Biochemist: The target is a bacterial transposase IS200-like domain-containing protein: MPRRSRVVLASYPHHIVQRGHNKQPVFASDEDYLYYLNNLKEWKTNLDCKVCSYCLMTSHVHLIINPGEREENLAQLMKRVAGRQTRYVNKLAIDW

The starting minibinder has 63 residues: QEVEFEPMSLRMLLVWETLKKLGVKSLDEVNTPKDYLEGNRRNRKAMELLAKMKDEEIVKSFQ

This is the structural model for those sequences.
């Protein structure tokens, strides 16, 4: 679960930063970026969040997200997306 | 991985408005794998350019 000791507002945009552990790359290839963005699109739709902006860099992610009326959906969205990305990256490291 | 999020400050709202002027697209505006990658490339370039601007320059871009 993402860390959650901070203020979240309904119907208001939030800046999100997701970083890899120990400054390690989060993305190595175009396939990694696509995996992340497809999952983000799936979960933002399921949770009725608006992803206003996205920027995927090699070692971190910047997003601007409005969680809509249910502010708890921001944490849920990031839990789903970050969790899948972590498992995906770990699987690639094992297989290579 | 660590995830941090916070409500956007006034400074971050100005950054976002500048990014929109530089052509940053939302996720809902892209629908194909090629568009996802091209959009990300554009957004990265816009973010890198903006990171070199001083706060005064960012404020001037809205005048």
């Amino acid at each position: 679960m993402p860390r959650r000791s901070r203020v979240v507002l309904a119907s208001y945009p939030h800046h999100i930063v997701q970083r890899g552990h120990n400054k390690q790359p989060v993305f190595a290839s175009d396939e990694d970026y696509l995996y992340y963005l497809n999952n983000l699109k799936e979960w933002k739709t399921n949770l009725d969040c608006k992803v206003c902006s996205y920027c995927l860099m090699t070692s971190h992610v910047h997003l601007i997200i409005n969680p809509g009326e249910r502010e708890e959906n921001l944490a849920q969205l990031m839990k789903r997306v970050a969790g899948r990305q972590t498992r995906y990256v770990n699987k690639l490291a094992i297989d290579w | 991985q660590e995830v941090e999020f916070e409500p956007m400050s006034l400074r971050m709202l100005l950054v976002w408005e500048t990014l929109k002027k530089l052509g940053v697209k939302s996720l809902d505006e892209v629908n194909t794998p090629k568009d996802y990658l091209e959009g990300n490339r554009r957004n990265r370039k816009a973010m890198e350019l903006l990171a070199k601007m001083k706060d005064e320059e960012i404020v001037k871009s809205f005048q």

Where do they meet?

Structural biologist: All structures and binding effects here are computed, not measured. The binder's opening strand pairs with target H15, V17 and R19. Its first helix lies against target P13, H15 and I64, the following loop reaches K41 and V51, and its second helix covers L34 and the Y54–M57 stretch.

Biochemist: The first trial is N43S, in the second helix. N43 hydrogen-bonds to the backbone of target Y54 and touches C55. What happens?

Structural biologist: It is predicted to improve binding and becomes the template, the design that subsequent substitutions build on. Serine keeps both contacts, so the smaller side chain may simply fit more easily.

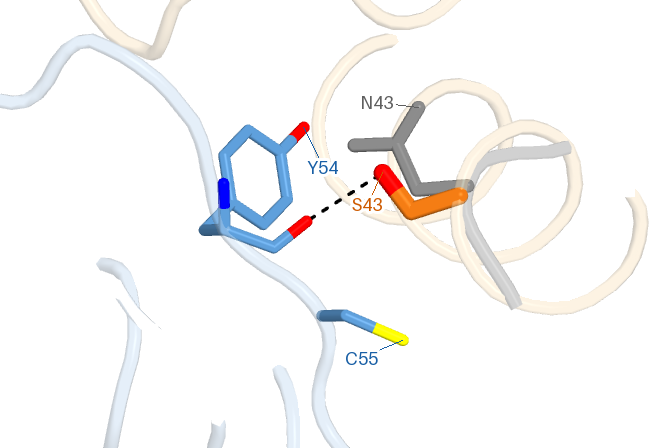
N43S, with the old side chain gray, the new one orange, and target Y54 and C55 blue. Throughout, dashed lines are the polar contacts of just the one model drawn; the text goes by what most predictions agree on, which may be fewer bonds.

Biochemist: What about F5I? This strand phenylalanine rests against target R6, V8, I16, L74, A75 and M78.

Structural biologist: Predicted binding is about the same, so the template stays. Isoleucine reaches only target H14, I16 and L74, suggesting that the ring's wider coverage is dispensable.

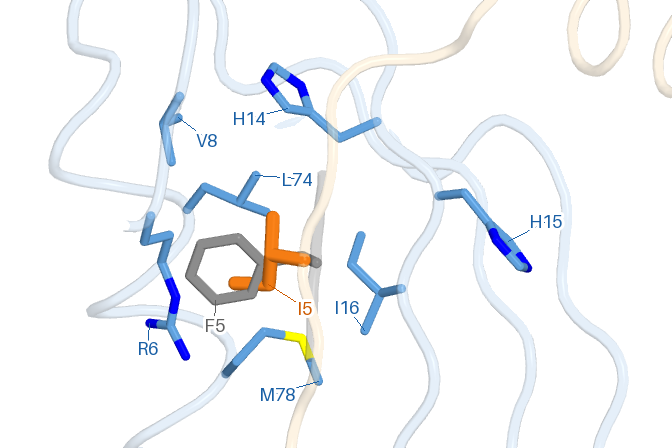
F5I among target R6, H14, I16, L74 and M78.

Biochemist: And V24R/P33I/D35N? Loop residue V24 grazes target S53; in the second helix, P33 contacts target L34 and D35 brushes Y54.

Structural biologist: The variant greatly underperforms in silico. It cannot be placed reliably on the target, so contacts offer no explanation and no single substitution can be blamed.

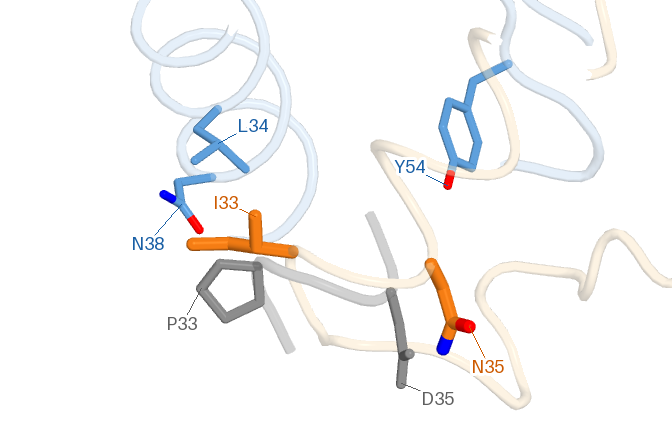
P33I/D35N superimposed on the template's pose, near target L34, N38 and Y54.

Biochemist: Just past the binder's strand, P7 nestles against target V7, L9, Y12 and H14. What does P7N do?

Structural biologist: It is predicted to bind far worse. Asparagine only skims target H15, and binder M8 loses its backbone hydrogen bonds to target Y12 and P13. Proline's rigid ring probably helps shape this loop.

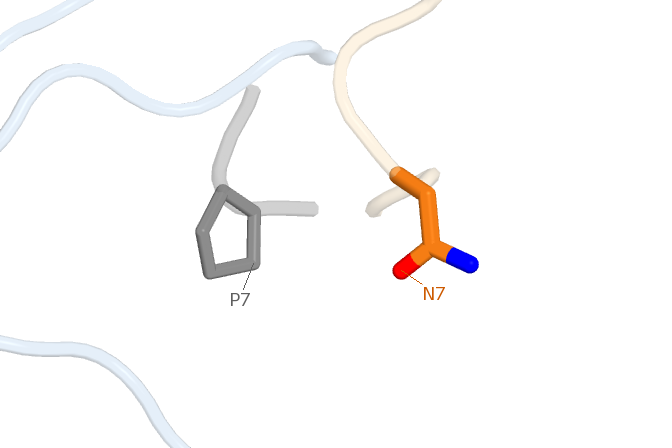
P7N, with the old binder superimposed on the new pose.

Biochemist: How does E2W/F5E/M12A fare? E2 pairs with the backbone of target R19, F5 covers the patch around target I16, and first-helix M12 touches target H15.

Structural biologist: It is predicted to impair binding severely. Tryptophan loses the pairing, while alanine keeps its contact. Glutamate forms a salt bridge with target R6 but brings charge to a largely hydrophobic patch. Either that charge or the unpaired strand could be responsible.

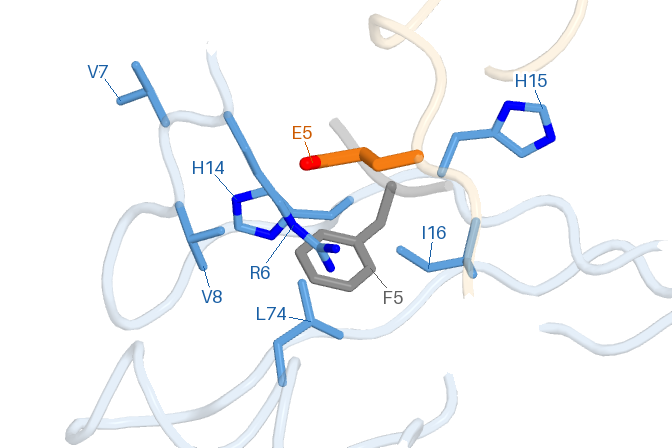
F5E near target R6, I16 and L74.

Biochemist: Next is E4T/P7R/L37K. E4 pairs with target V17, P7 sits against target Y12, and second-helix L37 meets target D30 and L34. The result?

Structural biologist: It underperforms by a wide margin in silico. Threonine preserves the pairing and lysine makes a salt bridge to target D30, but arginine gives up proline's packing. Binder M8 again loses its backbone bonds, making the loop a plausible cause.

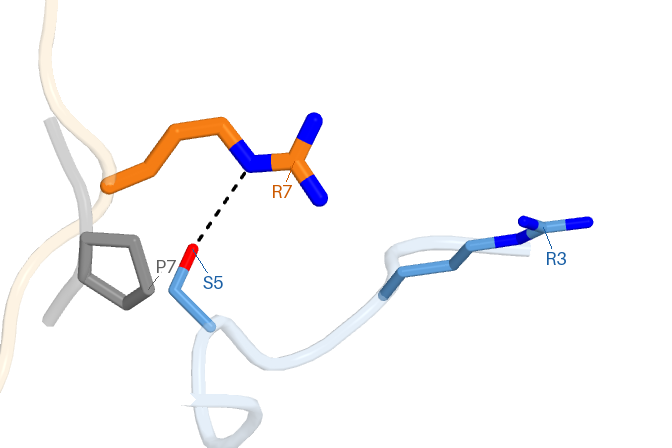
P7R near target R3 and S5, with the old binder superimposed on the new pose.

Biochemist: What if P7H alone replaces that proline against target Y12 and H14?

Structural biologist: It is predicted to bind worse. Histidine contacts target R6 instead, and the same binder M8 bonds disappear, consistent with a role for proline in backbone shape.

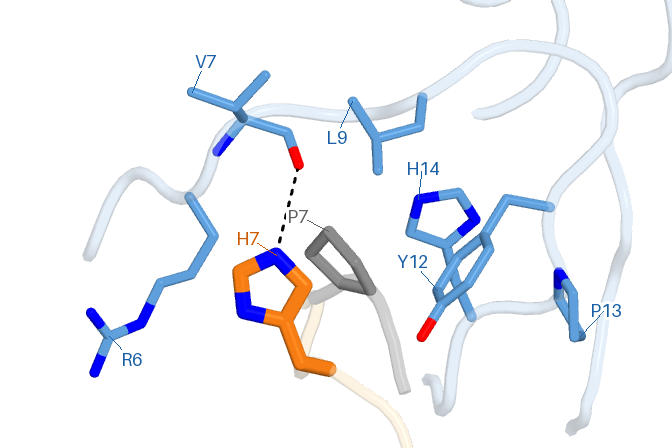
P7H beside target R6, Y12, P13 and H14.

Biochemist: And F5H, where phenylalanine spans the patch from target R6 to M78?

Structural biologist: It roughly matches the template in silico and is not adopted. Histidine retains target I16 and L74, so a smaller, more polar ring seems tolerable.

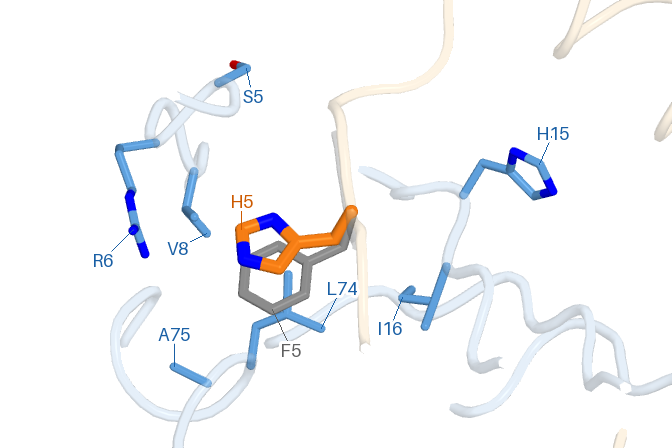
F5H among target R6, V8, I16 and L74.

Biochemist: E4 bonds to target V17 through its backbone. How does E4V do?

Structural biologist: It is predicted to impair binding. The pairing survives, but binder P7 loses touch with target V7, L9 and Y12. The cost may be indirect, though the contacts do not settle it.

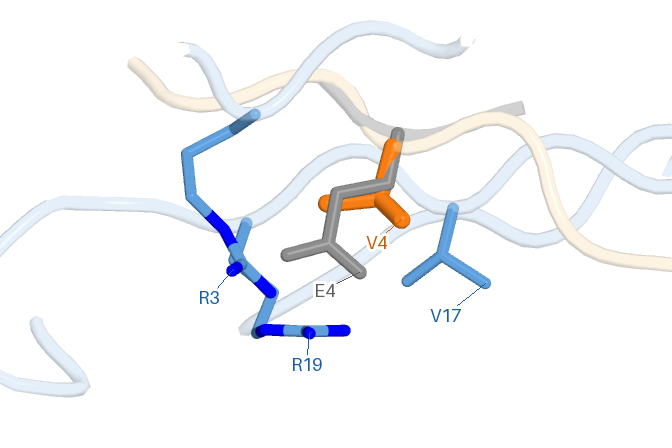
E4V beside target R3, V17 and R19.

Biochemist: E2 makes a similar bond to target R19. What about E2D?

Structural biologist: Predicted binding is essentially unchanged, and E2 stays. Aspartate preserves the backbone bond and the charge, so side-chain length appears to matter little.

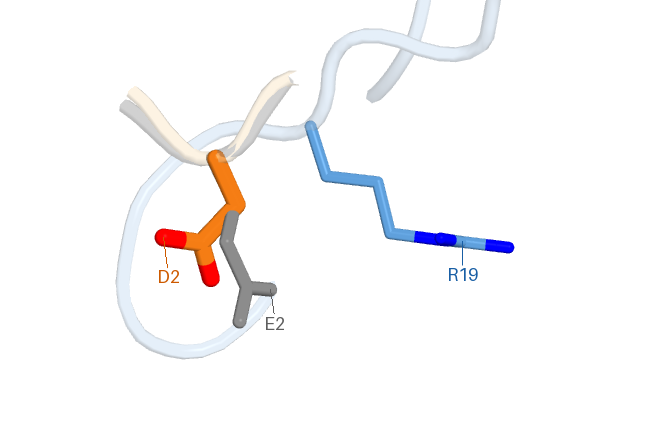
E2D beside target R19.

Biochemist: Consider F5L/P7N/N40L. F5 and P7 lie against target I16 and Y12 respectively, while second-helix N40 hydrogen-bonds to the backbone of target L56. What follows?

Structural biologist: The combination is predicted to bind much worse. Binder L5 packs only against target H14, and M8 loses its backbone bonds. Binder L40 touches target Y33 and L56, but its side chain cannot hydrogen-bond. Any of these changes could contribute.

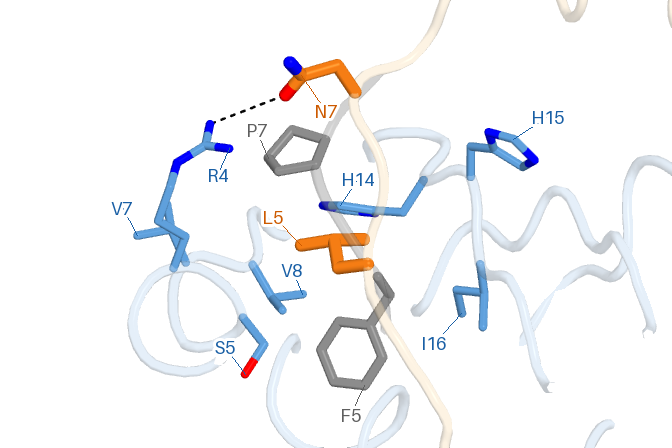
F5L/P7N near target V7, V8, H14, H15 and I16.

Biochemist: In the first helix, L13 makes only glancing contact with target Y12 and P13. What does L13E do?

Structural biologist: It underperforms in silico. Glutamate gains a hydrogen bond to target Y12, but binder M8 loses contact with target H15. The bond may not repay the cost of partly shielding a charge from water.

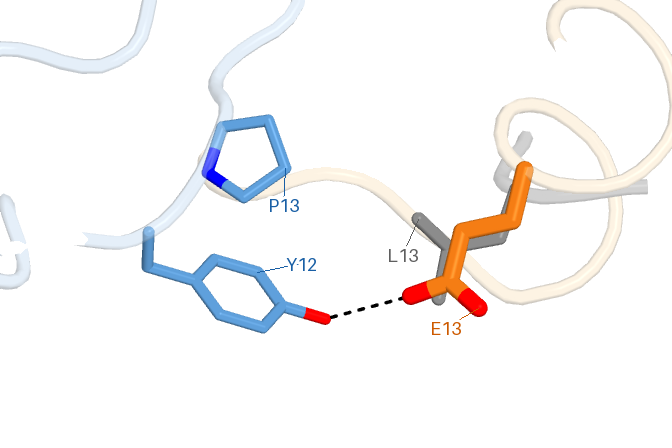
L13E beside target Y12 and P13.

Biochemist: And F5I/G39N/L50V? F5 covers the patch around target I16; in the second helix, G39 scarcely reaches target Y54, and L50 has no consistent partner.

Structural biologist: This variant outperforms the template in silico and replaces it, carrying N43S along. Asparagine packs against and hydrogen-bonds to target Y54, isoleucine touches target H14 and L74, and valine remains unengaged. Since F5I alone is neutral, G39N is a plausible source of the gain, though it is not isolated. Binder P7 also loses target V7, L9 and Y12, so those contacts seem dispensable here.

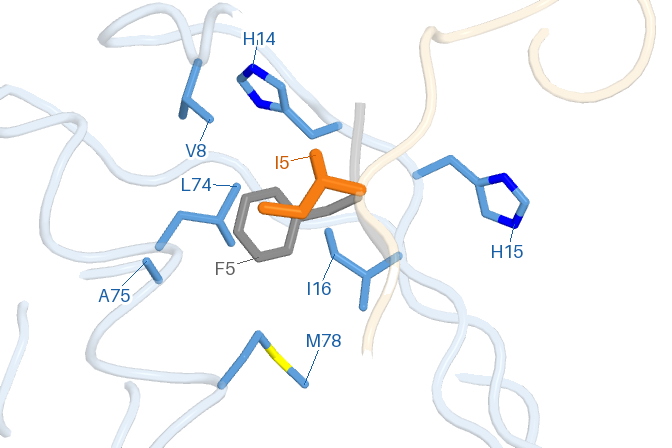
F5I among target H14, I16, L74 and M78.

Biochemist: Further along the second helix, M47 lies against target C55, M57 and H62. How does M47Y compare?

Structural biologist: It is predicted to bind better, and Y47 joins the template. The partners are unchanged; perhaps the broad, rigid ring covers them more snugly than flexible methionine.

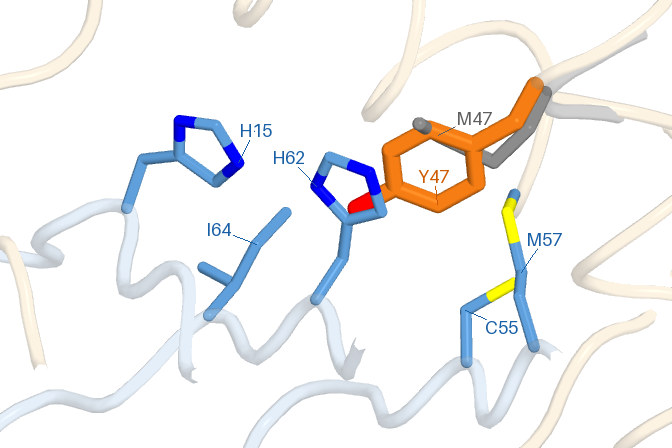
M47Y against target C55, M57 and H62.

Biochemist: What of L27Q/L37M/N40L? Loop residue L27 sits among target L40, K41, K44, V51 and Y54. Binder L37 touches target D30, Y33 and L34, and N40 bonds to target L56.

Structural biologist: Together they are predicted to impair binding. Glutamine keeps leucine's neighbours and bonds to the backbone of target L37, methionine loses target L34, and binder L40 trades a hydrogen bond for packing. That trade, or burying a polar amide at 27, could explain it.

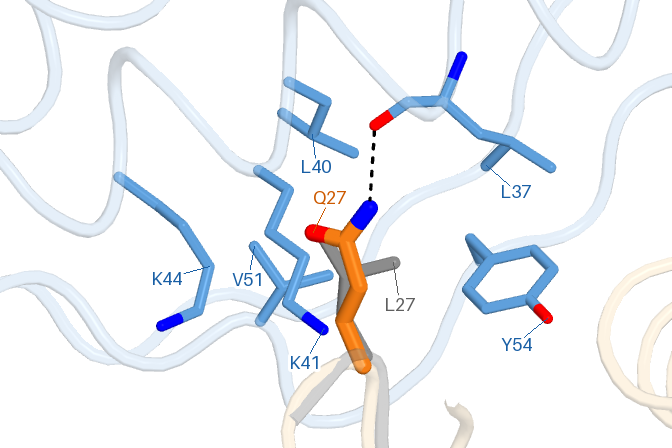
L27Q among target L37, L40, K41, V51 and Y54.

Biochemist: And E4K/L37M/Y47H? E4 pairs with target V17, binder L37 meets target D30, Y33 and L34, and Y47 covers target C55, M57 and H62.

Structural biologist: It performs comparably in silico, leaving the template unchanged. Lysine maintains the pairing, methionine keeps only target Y33, and histidine retains tyrosine's partners. Another ring may suffice at 47, although opposing effects could be cancelling.

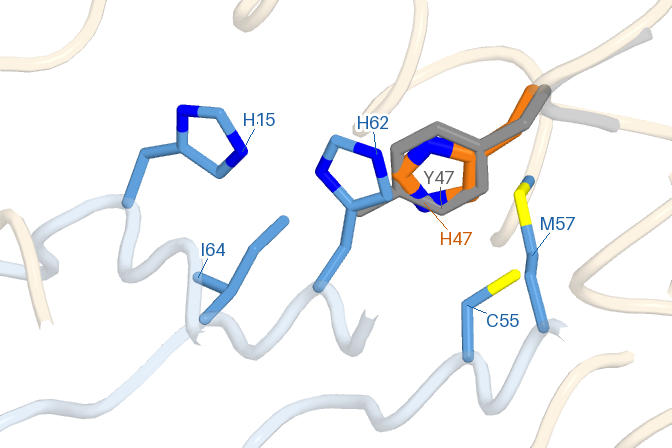
Y47H against target C55, M57 and H62.

Biochemist: S43 bonds to the backbone of target Y54 and touches C55. What happens with S43F?

Structural biologist: It is predicted to bind far worse. Phenylalanine reaches target S53, C55, H62 and I64 but forfeits the hydrogen bond that both serine and asparagine make. Its bulk probably also crowds the interface.

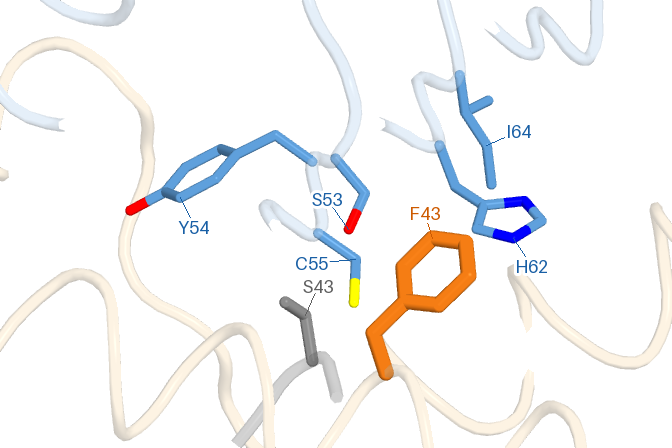
S43F among target S53, Y54, C55, H62 and I64.

Biochemist: How about V3W/L27Y/R44L? Strand residue V3 touches target Q18 and M78, L27 packs and pairs with target V51, and second-helix R44 meets target C55 and M57.

Structural biologist: It underperforms sharply in silico. Tryptophan adds target I16 and A75, and leucine keeps arginine's partners, but tyrosine loses the backbone pairing with target V51. Binder M8 also loses target P13 and I64. The larger rings may displace the binder, though their effects cannot be separated.

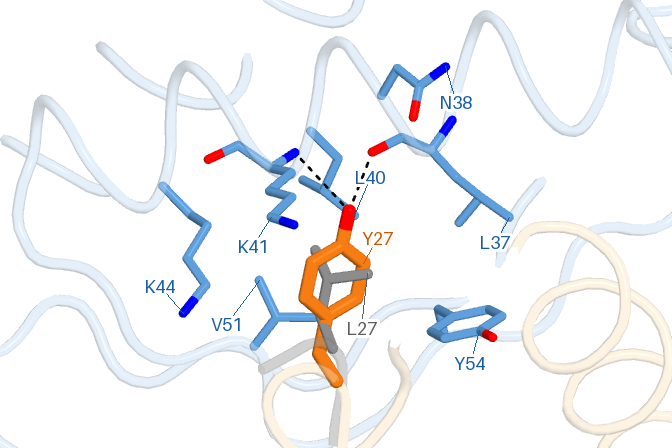
L27Y among target L37, K41, V51 and Y54.

Biochemist: Which design comes out best overall?

Structural biologist: The one carrying F5I/G39N/N43S/M47Y/L50V, predicted to bind far better than the start, with a confidently modelled interface: QEVEIEPMSLRMLLVWETLKKLGVKSLDEVNTPKDYLENNRRSRKAYELVAKMKDEEIVKSFQ

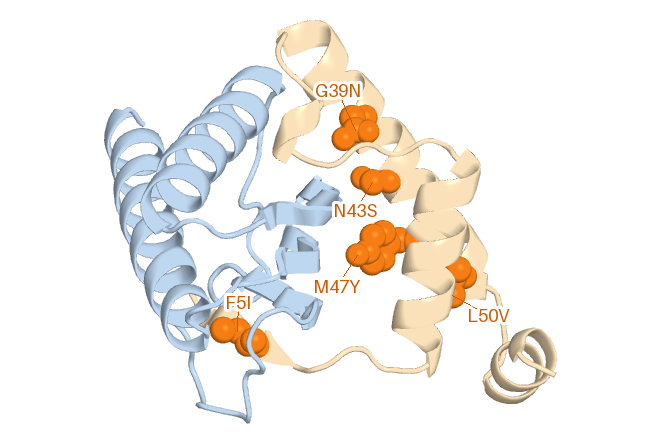
The final complex, with the target pale blue, the binder pale orange, and side chains that differ from the start as orange spheres.

Biochemist: So what does this target want from a binder?

Structural biologist: The predictions favor a strand whose positions 2, 4 and 6 pair with target R19, V17 and H15, followed by proline at 7. Position 5 accepts phenylalanine, isoleucine or histidine. Binder M8, M12 and W16 supply hydrophobic packing around target I64, while L27 sits beside target V51.

In the second helix, they favor polar side chains that hydrogen-bond to target Y54 and L56: a small serine at 43 and, less certainly, asparagines at 39 and 40. An aromatic ring suits 47.

They argue against replacing P7, or placing valine at 4, glutamate at 13 or phenylalanine at 43. Charge at 5 and replacements for L27 or N40 also look unfavorable, but only on the evidence of combined substitutions.